The target is the mRNA interferase YafQ: MLRAVTTNQFEKDIKLAKKRGKDLNRIFHLMKLLLNEETIPLKHRDHSLSGTYVNRRECHIEPDWLLIYKLGSEEIIFERTGTHSDLFK

The starting nanobody, numbered sequentially like the target: QVQLQESGGGLVQAGGSLRLSCTTSGFTSIFDILSWFRQAPGEEREFVGAINYKFGITDYADSVEGRFTISRDNAKNTFYLQMNSLKTEDTAVYYCARRDYYDSDISDENAYDVWGQGTQVTVSS

Computed backbone of the complex, before any changes:
Amino acid sequence: MLRAVTTNQFEKDIKLAKKRGKDLNRIFHLMKLLLNEETIPLKHRDHSLSGTYVNRRECHIEPDWLLIYKLGSEEIIFERTGTHSDLFK
Amino acid sequence: QVQLQESGGGLVQAGGSLRLSCTTSGFTSIFDILSWFRQAPGEEREFVGAINYKFGITDYADSVEGRFTISRDNAKNTFYLQMNSLKTEDTAVYYCARRDYYDSDISDENAYDVWGQGTQVTVSS
């Protein structure tokens, strides 16, 4: 099981998702799978990113609700969550 | 093993305020939810409100919203229930409880796996 780290911006992103009416249990469930190094269902389309988010990965909680994280050997850093527009302006 | 301890209960006049504390021995994950429940004599245990340990997101029962506020001090492993504008119907034993994020109703007491011993709050008219 990896040690979980969240950024300050991720915490703000979570509060915004709650304000927008998102079901936070959905993102927390996916984060728990990642933290436990469990297999991620294909529907979440987990994949590597490049450019601004080089060395990060992206999962889809919903088609336009993304989770961006950085995977280390002993820790996972949850960096951002939000819509494509929020994260890739 | 997580343990919870309530404090701050007592006697207060209607219209008054009281702050309860719940101290935890620790957390099991960033997903922990800490909640207050209450039980009046002869009644079922009733959800009061909850806070997510890491993110500080709160939810309240309709009966207390606007009057009660939950907050946390993660450095002290403590969360609080600030009760304002107290009414006689707020008289109950107040419990703090902990759960994982589980995909179930936040008010479902059966989803909570750690409970405190309770602290009595009595609101006199």

Every structure and effect described here comes from computational prediction, not measurement.

## Mutant 1

The binder changes Lys54 to Arg, Ile57 to Val and Tyr101 to Asp. Lys54 pairs with target Glu11, Ile57 rests against target Lys18 and Leu24, and Tyr101 against target Phe28 and Lys32. In this mutant, the predicted interaction is weakened. Arg54 trades the salt bridge for a hydrogen bond to target Thr6, Val57 keeps both partners, and Asp101 only grazes Lys32. Lost packing on Phe28 may contribute.

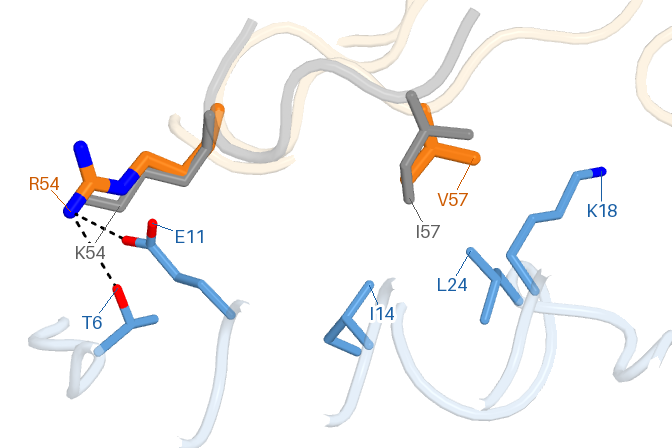
Ile57 to Val and Lys54 to Arg near target Thr6, Glu11, Lys18 and Leu24, with old side chains gray, new ones orange and the target blue. Only one of the repeated predictions is pictured each time, with dashes for its possible hydrogen bonds; the description keeps to bonds found in a majority of the models.

## Mutant 2

The mutations are Asn52 to Thr, Tyr101 to Leu and Tyr102 to Asp. Asn52 brushes target Phe28, which Tyr101 covers, and Tyr102 brushes target Asn25. The combination is predicted to be unfavorable for binding. Leu101 retains Phe28 and makes a backbone hydrogen bond with target Lys32, but Thr52 and Asp102 find no steady partner, perhaps offsetting that bond.

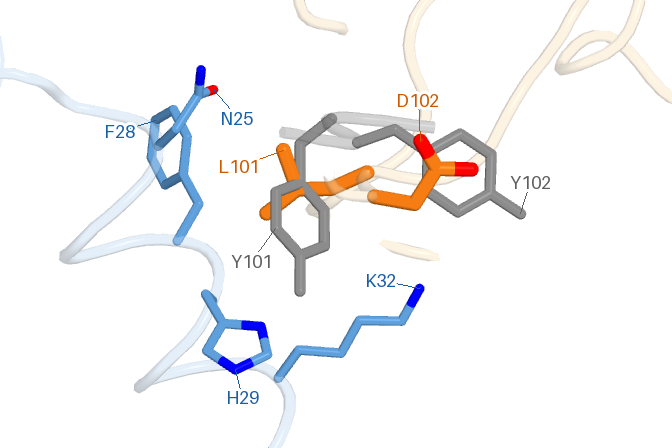
Tyr101 to Leu and Tyr102 to Asp near target Asn25, Phe28 and Lys32.

## Mutant 3

Asn52 to Ile, at the edge of target Phe28, accompanies Lys54 to Arg and Ile57 to Val. Here, predicted binding gets better. Ile52 packs against Phe28, Arg54 bonds to target Thr6, and Val57 adds target Lys15. The latter two mutations also occur in mutant 1, so a nonpolar side chain meeting the aromatic ring is the likeliest benefit. All three carry forward in the current lead.

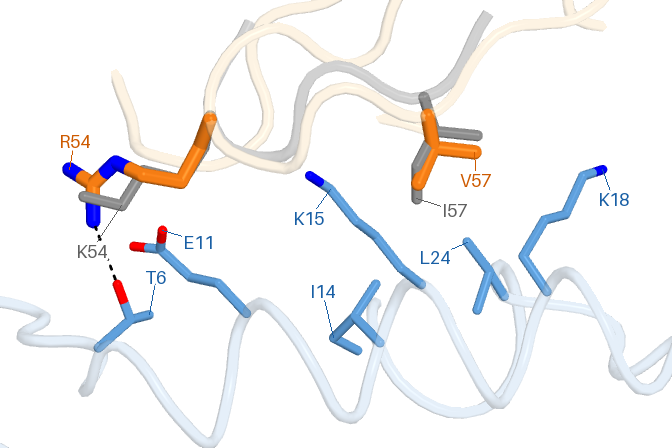
Ile57 to Val and Lys54 to Arg near target Thr6, Glu11, Lys15 and Lys18.

## Mutant 4

This mutant changes Ile52 to Val, Asp59 to Lys and Tyr102 to Ala. The old residues touch target Phe28, Lys18 (lightly) and Asn25, respectively. The modelled interaction is greatly weakened. Val52 still reaches Phe28, but Ala102 nearly loses Asn25 and Lys59 has no stable contact. Reduced packing and a positive charge near Lys18 are plausible costs.

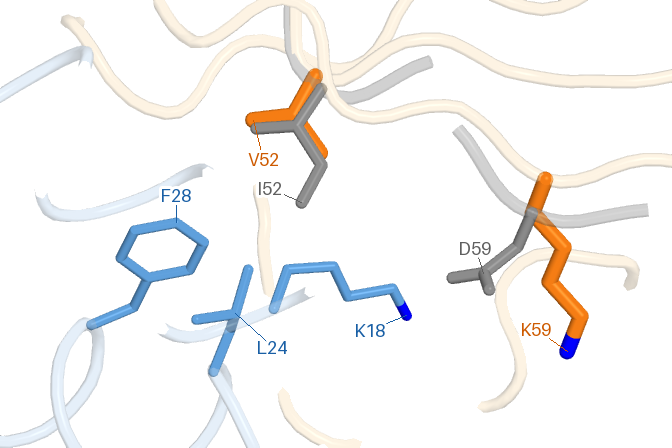
Ile52 to Val and Asp59 to Lys near target Lys18, Leu24 and Phe28.

## Mutant 5

The mutations are Ile33 to Val, Arg99 to Lys, Asp100 to Pro and Tyr101 to Asp. Of these residues, only Tyr101 steadily touches the target in the current lead, at Lys32. The set is predicted to be favorable for binding. Asp101 forms a salt bridge with Lys32, the probable gain, while the others remain out of contact. That bridge is absent in mutant 1, so the surroundings, perhaps a loop stiffened by Pro100, seem to matter. All four join the current lead.

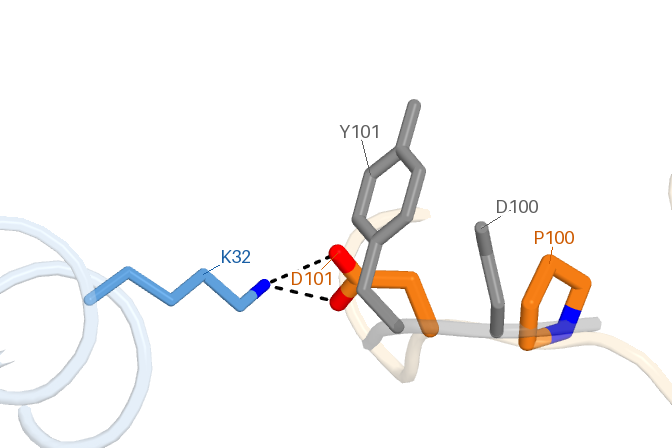
Tyr101 to Asp and Asp100 to Pro near target Lys32.

## Mutant 6

Ile52 to Asn alters a contact with target Phe28, while Lys99 to Gly, Glu109 to Pro and Ala111 to Glu alter noncontacting positions. With these, computed binding gets much worse. Asn52 merely skims Phe28, and binder Ile30 leaves target Ala4, although binder Arg54 gains target Glu11. Lost nonpolar packing or a reshaped loop could be responsible.

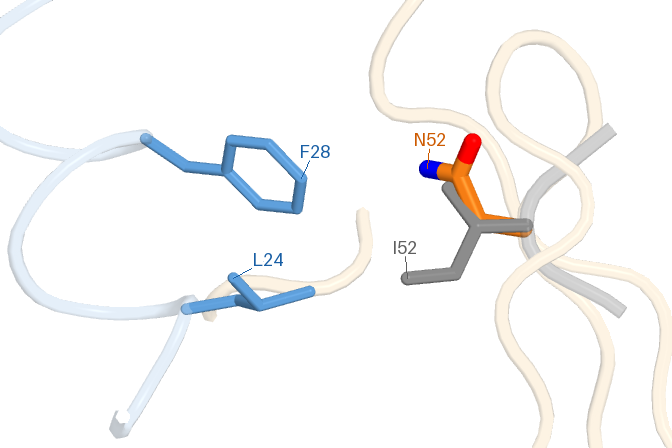
Ile52 to Asn near target Leu24 and Phe28.

## Mutant 7

The binder changes Ile30 to Met, Phe55 to Asn and Asp103 to His. Phe55 nestles among target Thr6, Phe10, Glu11, Ile14 and Phe28; Ile30 touches target Ala4, and Asp103 grazes target Asn25. In this mutant, the predicted interaction is sharply weakened. No reliable binding arrangement emerges, but replacing the well-packed ring with a small polar group is the main suspect.

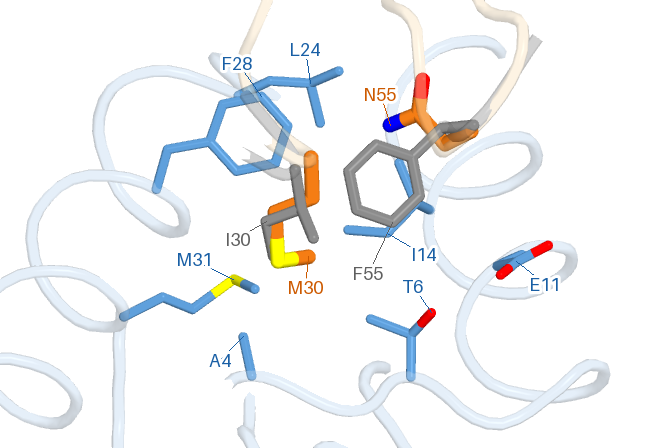
Phe55 to Asn and Ile30 to Met, overlaid on the current lead's pose, near target Ala4, Ile14 and Phe28.

## Mutant 8

Phe55 to Asp, in that same pocket, comes with Gly56 to Tyr and Tyr102 to Ser. Gly56 brushes target Lys15, and Tyr102 now lies across target Leu24, Asn25 and Phe28. The trio is predicted to be highly unfavorable for binding. The binder's placement becomes uncertain, plausibly because two aromatic contacts vanish and a charge faces a largely nonpolar pocket.

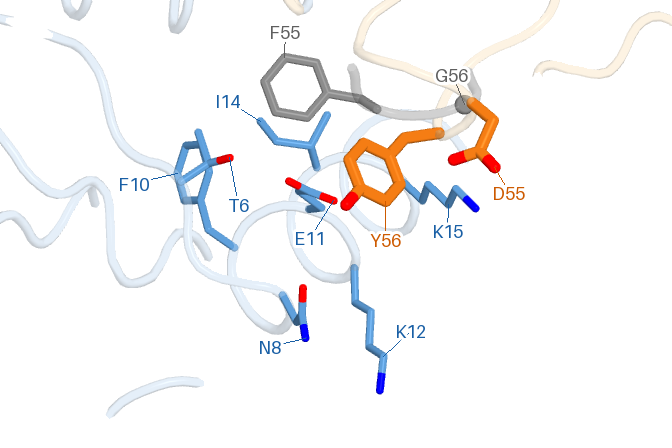
Phe55 to Asp and Gly56 to Tyr, overlaid on the current lead's pose, near target Phe10, Glu11 and Lys15.

## Mutant 9

The mutations are Phe31 to Val, Phe55 to Glu and Asp101 to Trp. Phe31 sits against target Phe28, Met31, Leu35 and Lys32, the partner of Asp101. Here, expected binding gets far worse. The new contacts cannot be assigned with confidence. Two rings and a salt bridge go together, and each may contribute.

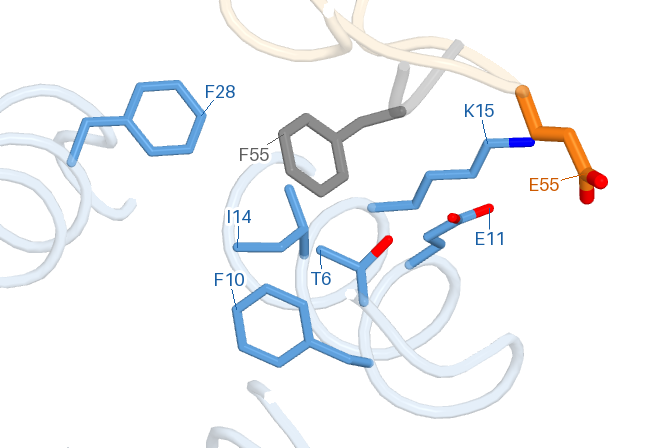
Phe55 to Glu, overlaid on the current lead's pose, near target Phe10, Glu11 and Ile14.

## Mutant 10

Arg54 to Asn, Phe55 to Tyr and Gly56 to Gln alter the loop facing target Thr6 through Lys15, while Tyr102 to Phe alters the ring on target Leu24, Asn25 and Phe28. The modelled interaction is weakened. The first three keep their partners, but Phe102 loses Leu24, and binder Asp59 loses its salt bridge to target Lys18. These losses may outweigh new packing of binder Ile30 against target Thr6 and Phe78.

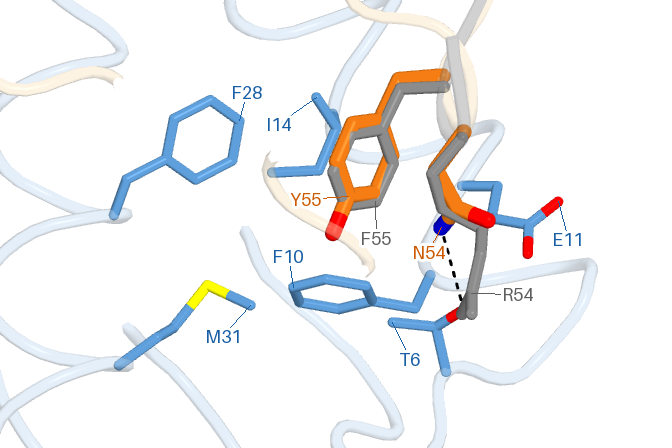
Phe55 to Tyr and Arg54 to Asn near target Thr6, Phe10 and Glu11.

## Mutant 11

This mutant changes Ile52 to Asn, Arg54 to Ala and Tyr112 to Phe. Ile52 meets target Phe28, Arg54 bonds to target Thr6, and Tyr112 has no steady partner. The combination is predicted to be strongly unfavorable for binding. Asn52 hardly reaches Phe28, Ala54 only grazes target Glu11, and binder Val57 loses target Lys15, suggesting a loosened loop.

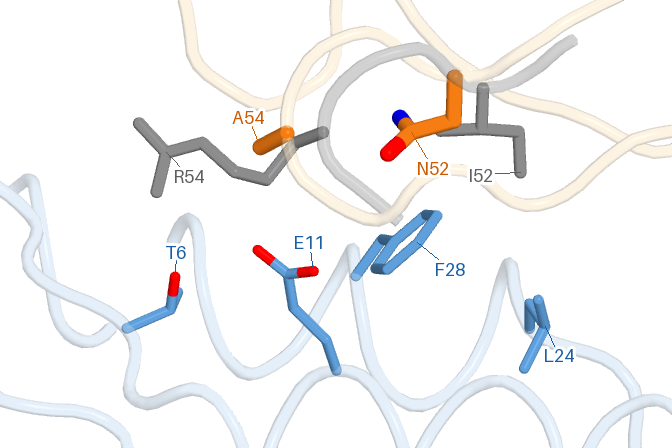
Arg54 to Ala and Ile52 to Asn near target Thr6, Glu11 and Phe28.

## Mutant 12

Ile52 to Met and Phe55 to Tyr alter two contacts with target Phe28, and Asp101 to Ala alters the partner of target Lys32. With these, computed binding gets much worse. The complex has no dependable geometry. Tyr55 fits in mutant 10, which points toward the missing salt bridge or the longer, more flexible Met52.

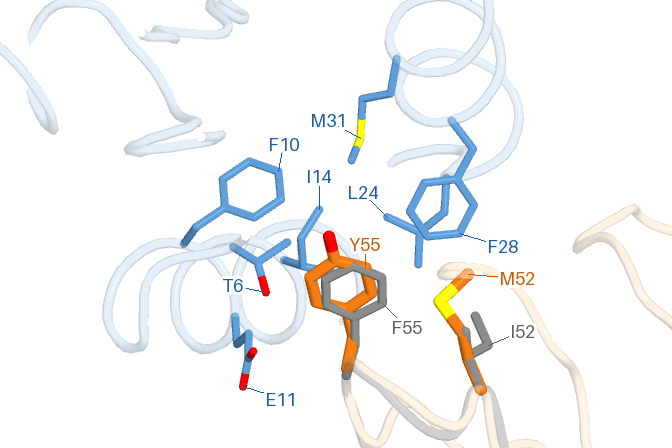
Phe55 to Tyr and Ile52 to Met, overlaid on the current lead's pose, near target Phe10, Ile14 and Phe28.

## Mutant 13

The mutations are Phe31 to Trp, Gly56 to Ala and Tyr102 to Val. Both old rings touch target Phe28, and Gly56 borders target Lys15. In this mutant, the predicted interaction is greatly weakened. The binder cannot be placed reliably. Trp31 may be too bulky, or Val102 too small.

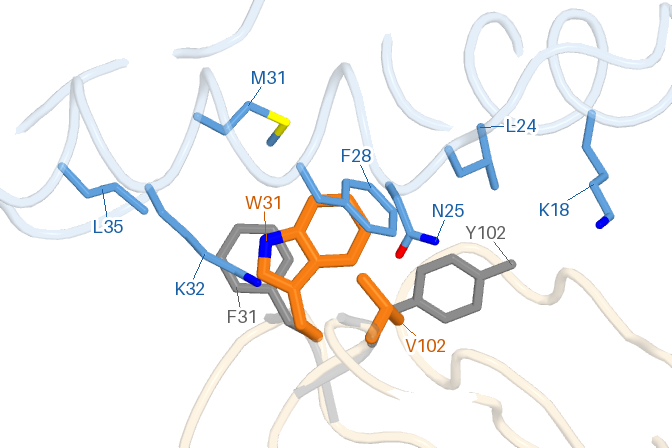
Phe31 to Trp and Tyr102 to Val, overlaid on the current lead's pose, near target Leu24, Phe28 and Leu35.

## Mutant 14

Gly56 to Gln, beside target Lys15, comes with Asp101 to Trp and Tyr102 to Val, where the binder holds target Lys32, Leu24, Asn25 and Phe28. The set is predicted to be very unfavorable for binding. Trp101 lies against target Phe28, His29 and Lys32, Val102 keeps only Phe28, and binder Phe31 loses Lys32. Added bulk apparently cannot replace the salt bridge and the tyrosine's reach.

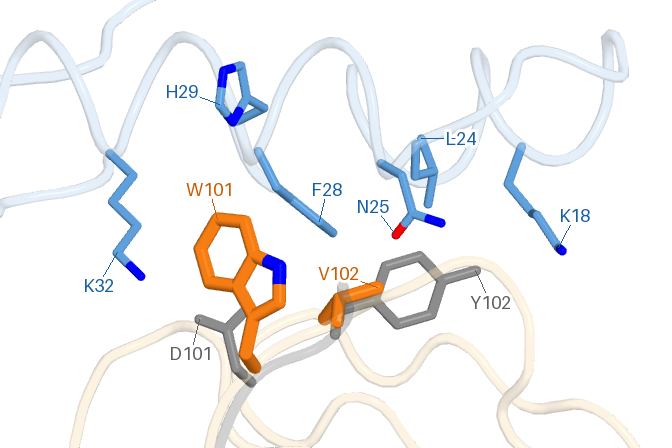
Tyr102 to Val and Asp101 to Trp near target Asn25, Phe28, His29 and Lys32.

## Mutant 15

The binder changes Ile52 to Arg, Tyr53 to Lys and Pro100 to Arg. Only Ile52 has a steady partner, target Phe28. Here, expected binding gets far worse. Arg52 keeps Phe28 and hydrogen-bonds to target Asn25, but binder Tyr102 loses target Leu24 and Asn25, and binder Arg72 approaches target Lys15. Displaced packing and charge repulsion may outweigh contacts gained elsewhere.

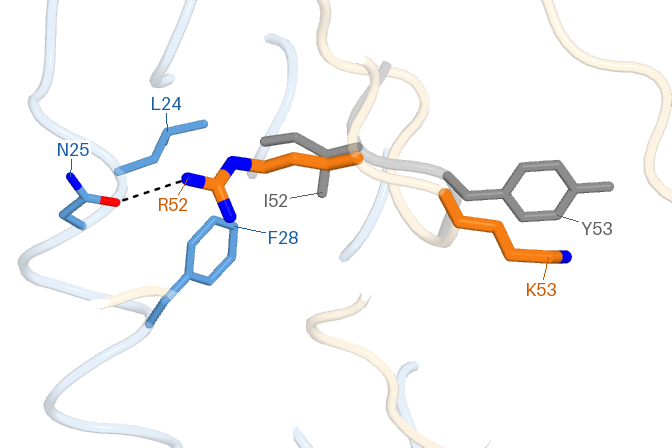
Ile52 to Arg and Tyr53 to Lys near target Leu24, Asn25 and Phe28.

## Mutant 16

The mutations are Ile52 to Asn, Tyr53 to Arg, Val57 to Leu and Asp101 to Tyr. Ile52 and Asp101 hold target Phe28 and Lys32, while Val57 touches target Lys15, Lys18 and Leu24. The modelled interaction is sharply weakened. Asn52 loses contact, Tyr101 meets Lys32 without a charge, and binder Tyr102 leaves target Asn25. Leu57 reaches target Ile14 and Phe28, and binder Arg54 pairs with target Glu11, apparently without compensating.

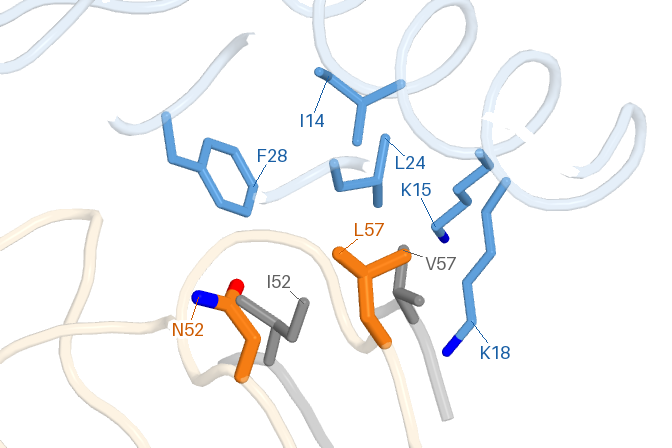
Val57 to Leu and Ile52 to Asn near target Ile14, Lys18, Leu24 and Phe28.

## What YafQ wants from a binder

Mutant 5, which includes the mutations of mutant 3, is the best design and is predicted to bind far better than the start: QVQLQESGGGLVQAGGSLRLSCTTSGFTSIFDVLSWFRQAPGEEREFVGAIIYRFGVTDYADSVEGRFTISRDNAKNTFYLQMNSLKTEDTAVYYCARKPDYDSDISDENAYDVWGQGTQVTVSS

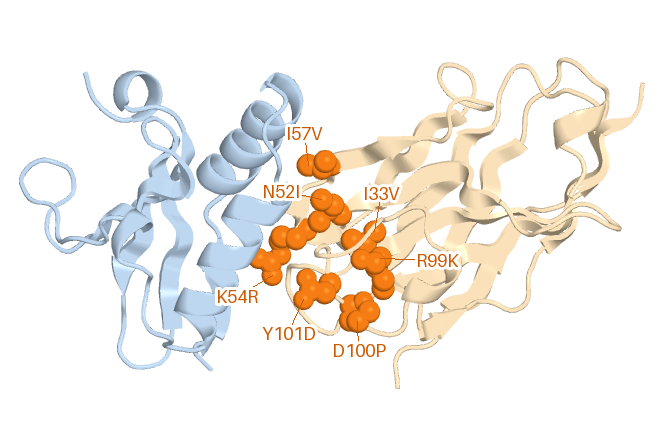
The final complex, with the target pale blue, the binder pale orange and side chains that differ from the start as orange spheres.

The predictions favor surrounding target Phe28 with nonpolar and aromatic side chains. On the binder, Ile52 meets that ring, while Phe31 extends the contact to target Met31 and Leu35, Phe55 to target Phe10 and Ile14, and Tyr102 to target Leu24 and Asn25. Binder Ile30 and Val57 pack at the margins.

Around this core, they favor complementary polar groups: binder Asp101 and Asp59 opposite target Lys32 and Lys18, and a hydrogen bond from binder position 54 to target Thr6. They disfavor designs with polar residues at 52, small or acidic residues at 55, resized side chains at 31 or 102, or added positive charge near the target's lysines. Because the mutations always come in groups, each single-position preference remains an inference.